Mutating a nanobody against ribosomal protein uL23

Our starting design is a nanobody modelled against uL23, a protein of the large ribosomal subunit of Staphylococcus aureus.

Target sequence: MEARDILKRPVITEKSSEAMAEDKYTFDVDTRVNKTQVKMAVEEIFNVKVASVNIMNYKPKKKRMGRYQGYTNKRRKAIVTLKEGSIDLFN

Starting nanobody: QLQLVESGGGLVQAGGSMRLSCAASGTGSIAYAGWHRQAPGKQRELVAKIVYGRTSYDDSVKGRFTISRDNTKNTVYLQMNSLKVEDTAVYYCAAIPDDYNYRAYWGQGTQVTVSS

Computed backbone of the complex, before any changes:
Amino acid sequence: MEARDILKRPVITEKSSEAMAEDKYTFDVDTRVNKTQVKMAVEEIFNVKVASVNIMNYKPKKKRMGRYQGYTNKRRKAIVTLKEGSIDLFN
Amino acid sequence: QLQLVESGGGLVQAGGSMRLSCAASGTGSIAYAGWHRQAPGKQRELVAKIVYGRTSYDDSVKGRFTISRDNTKNTVYLQMNSLKVEDTAVYYCAAIPDDYNYRAYWGQGTQVTVSS
Repeated sequence: MEARDILKRPVITEKSSEAMAEDKYTFDVDTRVNKTQVKMAVEEIFNVKVASVNIMNYKPKKKRMGRYQGYTNKRRKAIVTLKEGSIDLFN
Repeated sequence: QLQLVESGGGLVQAGGSMRLSCAASGTGSIAYAGWHRQAPGKQRELVAKIVYGRTSYDDSVKGRFTISRDNTKNTVYLQMNSLKVEDTAVYYCAAIPDDYNYRAYWGQGTQVTVSS
């Protein structure tokens, strides 16, 4: 699994933007990956050193579609704290 | 898809002021915007960024440059004061739209030339 398959997209909200001042960056990640894979992908893509990774899992939720029930997609997010360097999300 | 068009560049004397504009069109609003510059023979560098009202600046421009945005016009600005000859560069607007794609979009660049 390539690093770009592991990191799907940055999560940019008011809350996650506040965390950037503390060198914390939030990403949507592949649902199958662990902390080590996320760390390696971030270090490879952005040429930084990662201090820690926190994983958050979002289980599928039931939702109504007329008379049918379905589920939202499973989601996984990672909060990556940097030890060294900074991430320029434009590059 | 997001399209970015810079304007406002040109020739200015040292000590002068200039405002760059970056108009965004296309799908979605801007979540994260910044200005980069590239001087002749140098690598492109981030000058200023704005994320949800939080601004950050390169040390070389702190106190002289101000990044801002007008969400109603989907436009990002760079106010440049007390310009120096070393500020001469092509200035690029960059933005990440508020969508699910990990993709930065870039403008074409606008030349800023500061003469002494």

Numbering is sequential along each chain. Nanobody residues Y32, H36, L46, A94, I96, A104 and W106 gather around target F90, with Y32 and I96 also reaching target I12. CDR2 lies along the target from I12 to E18, while CDR3 meets target R9. All structures and binding effects here are model predictions, so experiments might tell a different story. Each round mutates the reference, our best design so far.

1. The R54Q variant and the starting design are predicted to bind about equally: true or false? False; the variant does worse. In CDR2, R54 rests against target E18, and with glutamine the nanobody has no reliable placement. Losing a positive charge beside that acidic side chain is a plausible cause.

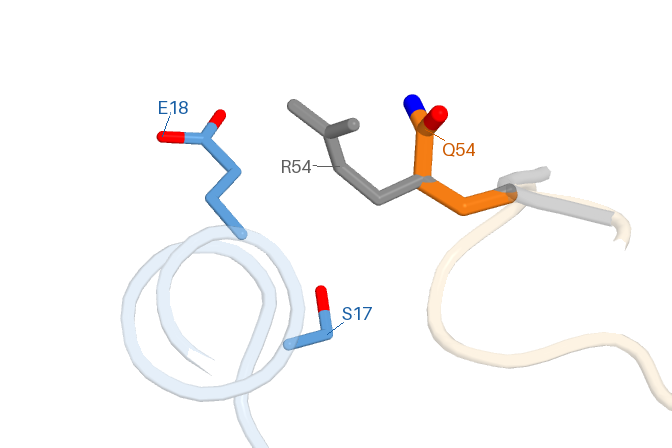
R54Q laid onto the earlier pose near target S17 and E18, with the old side chain gray, the new one orange and target residues blue. Throughout, dashed lines are the polar contacts of just the one model drawn; the text goes by what most predictions agree on, which may be fewer bonds.

2. What is the predicted binding outcome of A95L? A large reduction. A95 in CDR3 only grazes target F90, and the leucine variant cannot be placed with confidence. Its neighbours A94 and I96 both press on that ring, so extra bulk between them may disturb their fit.

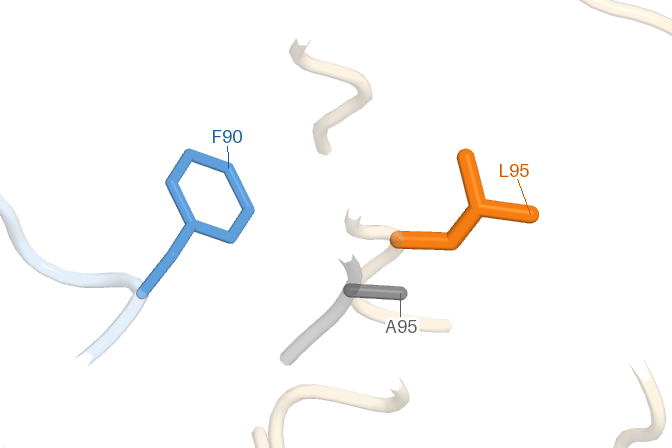
A95L beside target F90.

3. Is the V51S variant expected to bind worse? No, better, and it becomes the reference. Valine at this CDR2 position leans on target S17, whereas serine forms a hydrogen bond with it. A very small, neutral, polar side chain seems a better partner for the target's hydroxyl.

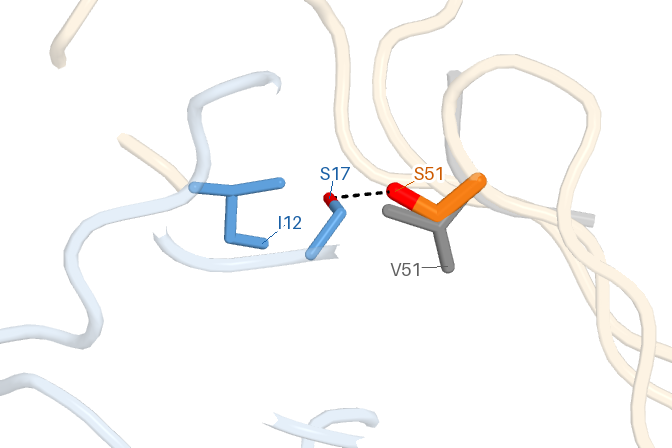
V51S with target I12 and S17.

4. What is Y32K likely to do to modelled binding? Diminish it greatly. Y32 in CDR1 sits against target I12, M20, L89 and F90, all hydrophobic. The lysine variant yields no trustworthy pose, probably because burying a charge in such an oily patch is costly.

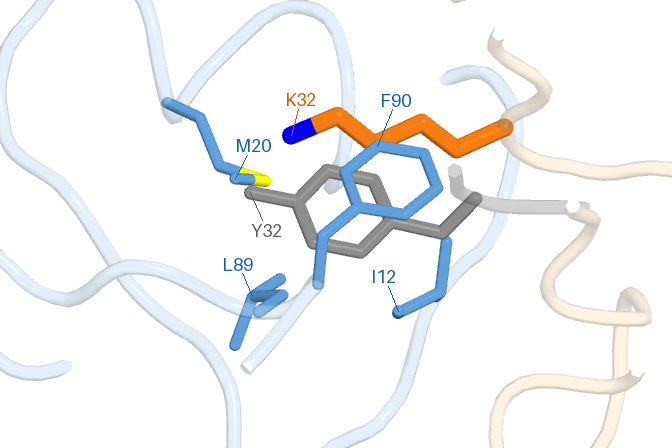
Y32K among target I12, M20, L89 and F90.

5. Suppose we claim that A31L leaves predicted binding about equal to the reference. Is that true? It is. Alanine in CDR1 just brushes target I12, and leucine makes fuller contact. Added contact need not bring a gain, and we keep A31.

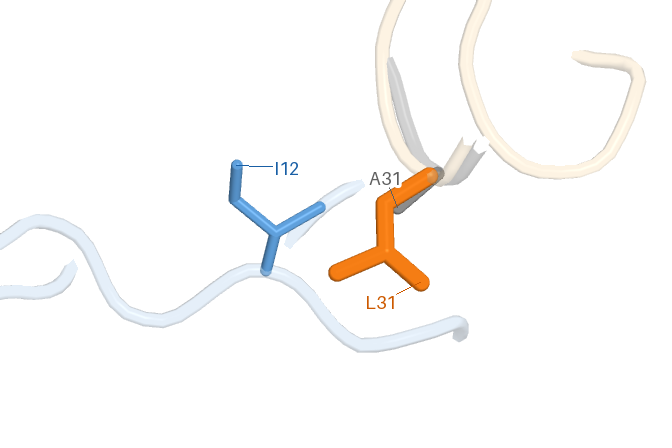
A31L beside target I12.

6. What outcome is computed for Y32F? No meaningful shift. Removing the hydroxyl preserves packing against target I12, L89 and F90, while contact with M20 disappears. Neither the hydroxyl nor that contact appears to matter much, and the reference stands.

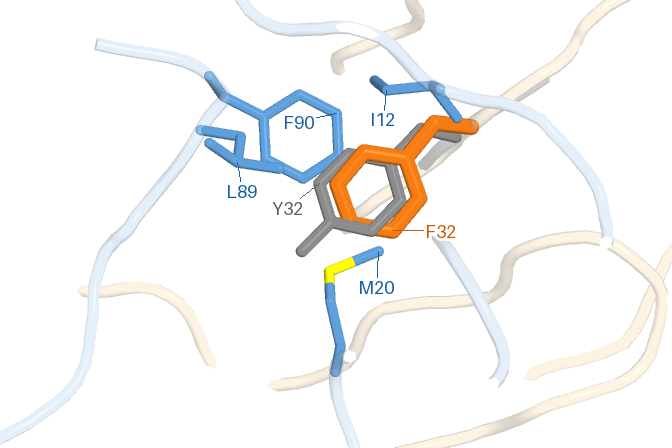
Y32F among target I12, M20, L89 and F90.

7. Will the N101D variant bind worse in the prediction? No, about equally. N101 in CDR3 only skims target R9, and aspartate makes no lasting contact with the target. An acid could in principle pair with that arginine, but no such pair settles in, and we keep asparagine.

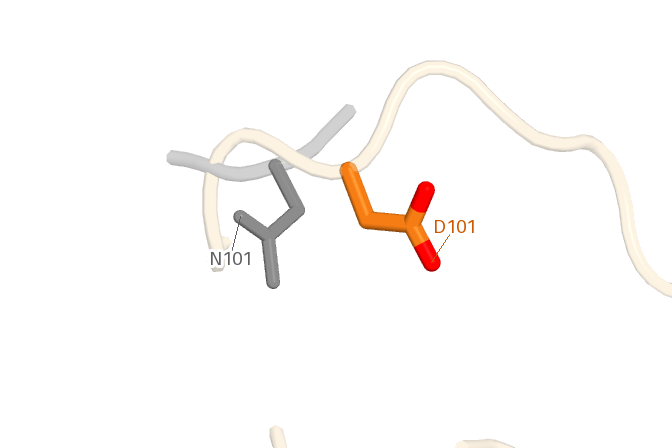
N101D, with no target residue close enough to be drawn.

8. What is Y32L likely to do to predicted binding? Enhance it greatly, and the reference is now Y32L/V51S. Leucine keeps tyrosine's contacts with target I12, L89 and F90 and gives up M20, just as phenylalanine does, so the partners alone cannot explain the gain. Perhaps a smaller, branched hydrocarbon fits this patch more comfortably than a flat ring.

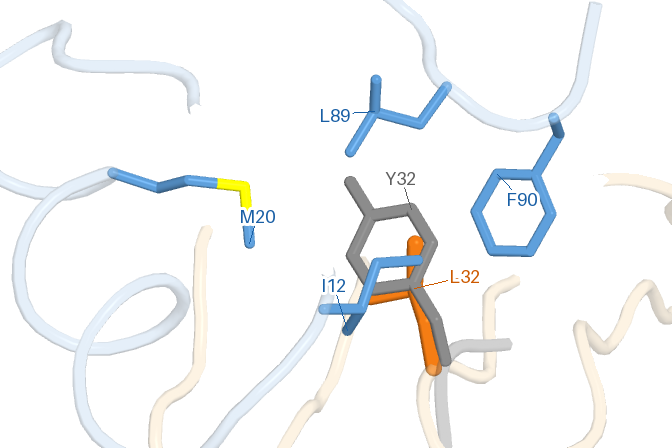
Y32L among target I12, M20, L89 and F90.

9. True or false: the N101L variant and the reference bind about equally in the model? True. Leucine, like asparagine, merely grazes target R9. Elsewhere, nanobody R54 gains a salt bridge with target E18, but the variant as a whole is no further ahead, so the reference stays.

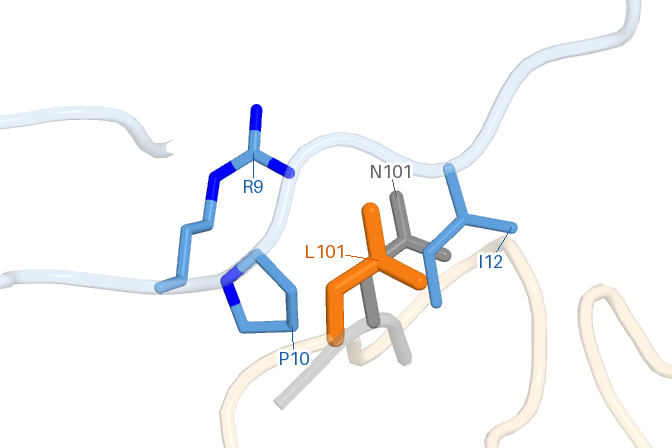
N101L near target R9, P10 and I12.

10. What is the computed binding outcome of S51T? A reduction. Threonine retains serine's hydrogen bond to target S17 and adds packing against it, and the salt bridge from R54 to target E18 appears too. These contacts do not explain the loss. The extra methyl group may fit awkwardly here, and we keep serine.

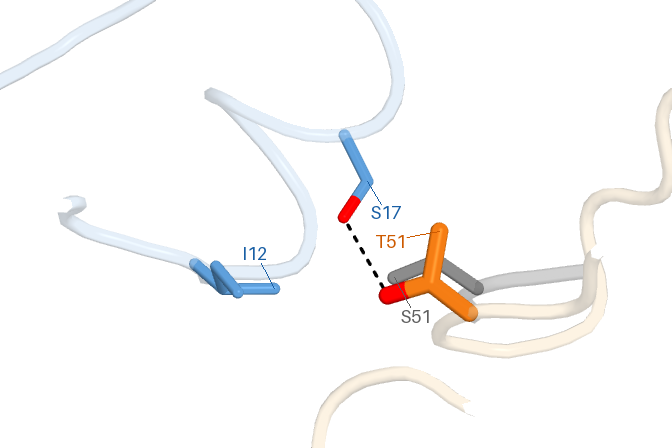
S51T with target I12 and S17.

11. Is the A104P variant predicted to bind worse? No, better, making Y32L/V51S/A104P the reference. Both alanine and proline lie against target F90 from the end of CDR3, and proline's ring may steady the loop there. R54 also gains its salt bridge to target E18, though we have seen that appear without any overall benefit.

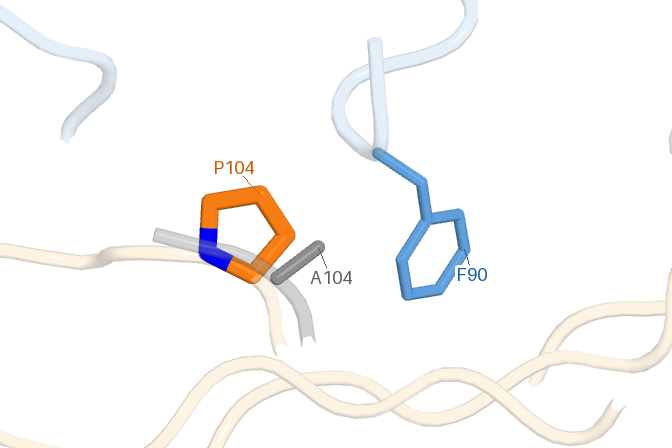
A104P beside target F90.

12. What should we expect N101Q to do to binding? Likely nothing. Glutamine is a little longer than asparagine, yet it makes the same glancing contact with target R9. With an acid, a hydrocarbon and a longer amide all tolerated, this position seems peripheral, and N101 remains.

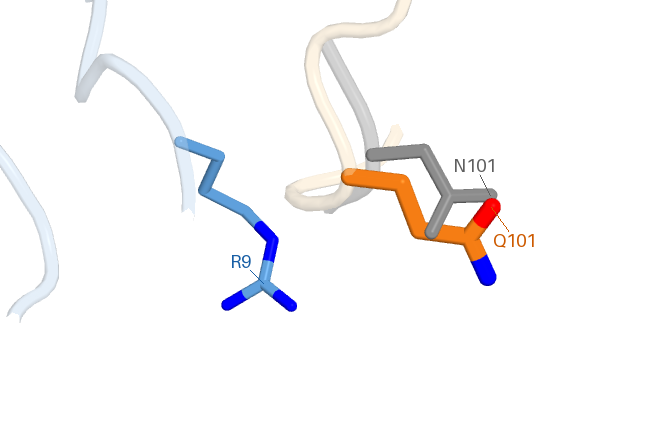
N101Q near target R9.

13. The Y52K variant matches the reference in predicted binding: true or false? False; it does far worse. Y52 in CDR2 now covers target T13, E14 and S17, while lysine finds no stable partner, even with acidic E14 nearby. A flexible charged chain appears to be a poor substitute for the ring's broad surface.

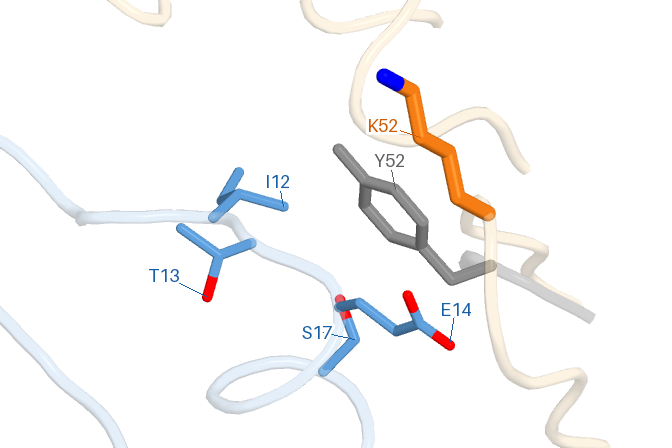
Y52K with target I12, T13, E14 and S17.

14. What is the modelled outcome of S51V, which restores the starting residue? A reduction in binding. The hydrogen bond to target S17 gives way to simple packing, reversing the change in round 3. Serine's advantage thus persists with L32 and P104 in place.

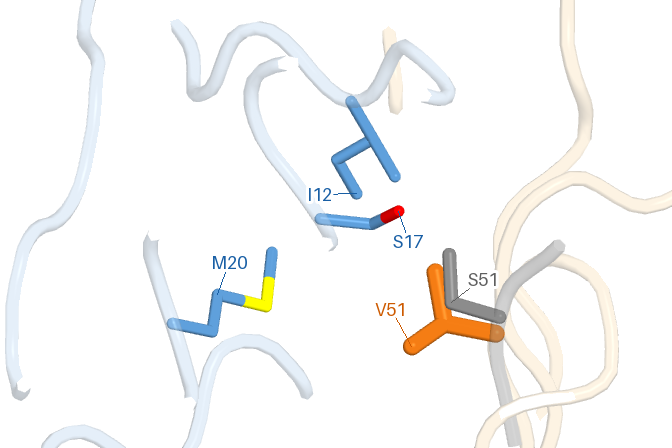
S51V with target I12, S17 and M20.

15. Is the Y52R variant expected to bind worse? Yes, worse. Arginine keeps tyrosine's contacts with target T13 and E14 and adds a hydrogen bond to the backbone of I12, but loses S17. Its flat guanidinium group may imitate part of the ring, which would explain why it costs less than lysine. Tyrosine stays.

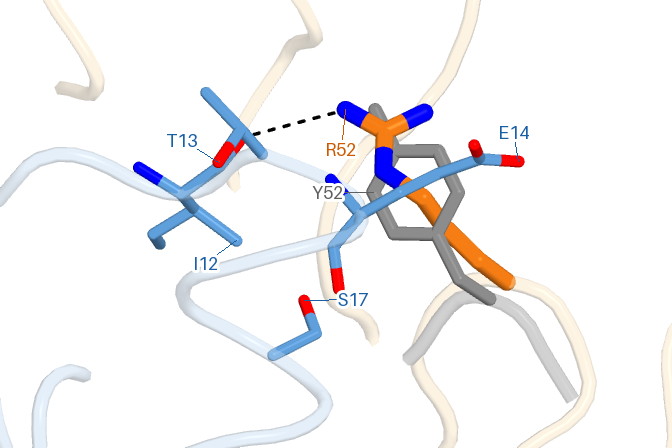
Y52R with target I12, T13, E14 and S17.

16. What is S51D likely to do to computed binding? Diminish it greatly. Aspartate, like serine, forms a hydrogen bond with target S17, but the surroundings shift: Y52 gains contact with target I12, L46 loses target D88, and R54 loses its salt bridge to target E18. A larger, negative side chain may sit badly near the target's E14 and E18. The hydrogen bond alone is evidently not enough.

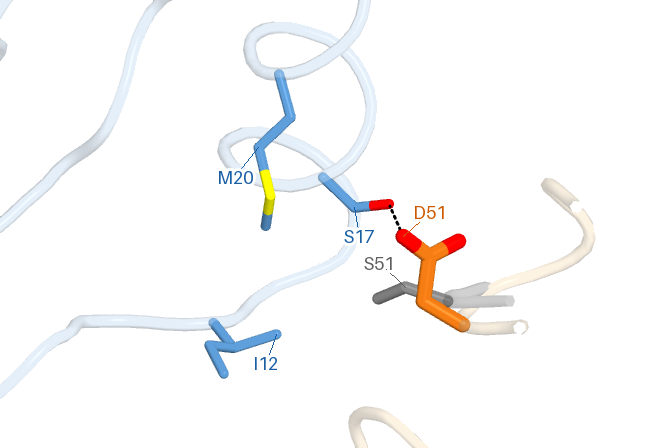
S51D with target I12, S17 and M20.

The best design overall is Y32L/V51S/A104P. It is predicted to bind far better than the start, and its interface is modelled with confidence.

Final nanobody: QLQLVESGGGLVQAGGSMRLSCAASGTGSIALAGWHRQAPGKQRELVAKISYGRTSYDDSVKGRFTISRDNTKNTVYLQMNSLKVEDTAVYYCAAIPDDYNYRPYWGQGTQVTVSS

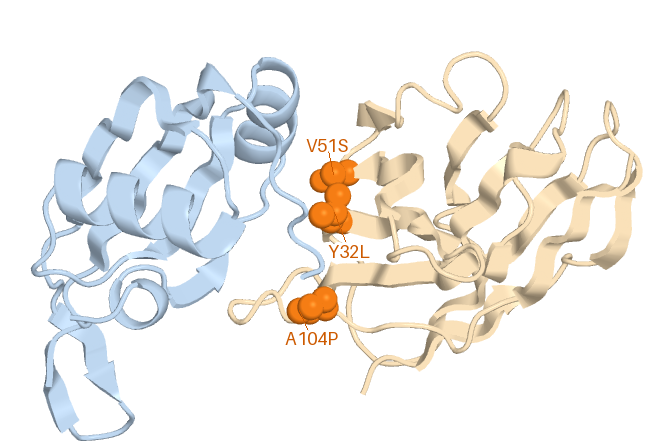
The final complex, with the target pale blue, the nanobody pale orange and the side chains of L32, S51 and P104 as orange spheres.

So what does this target want from a binder? The predictions favor a largely hydrophobic enclosure for target F90, built from nanobody L32, H36, L46, A94, I96, P104 and W106, with L32 and I96 extending to target I12 and L89. Leucine suits position 32 much better than either aromatic residue tried, and proline suits 104 better than alanine. H36 also forms a hydrogen bond with target D88, and Y102 with the backbone of target I12, although neither is tested by mutation.

Along target T13 to E18, the predictions favor a small, neutral serine at 51 to bond with S17, a broad tyrosine ring at 52, and a positive arginine at 54 opposite E18. They argue against lysine at 32, leucine's bulk at 95, branching or negative charge at 51, and long basic chains at 52. Positions 31 and 101 accept the substitutions tried but offer no predicted gain.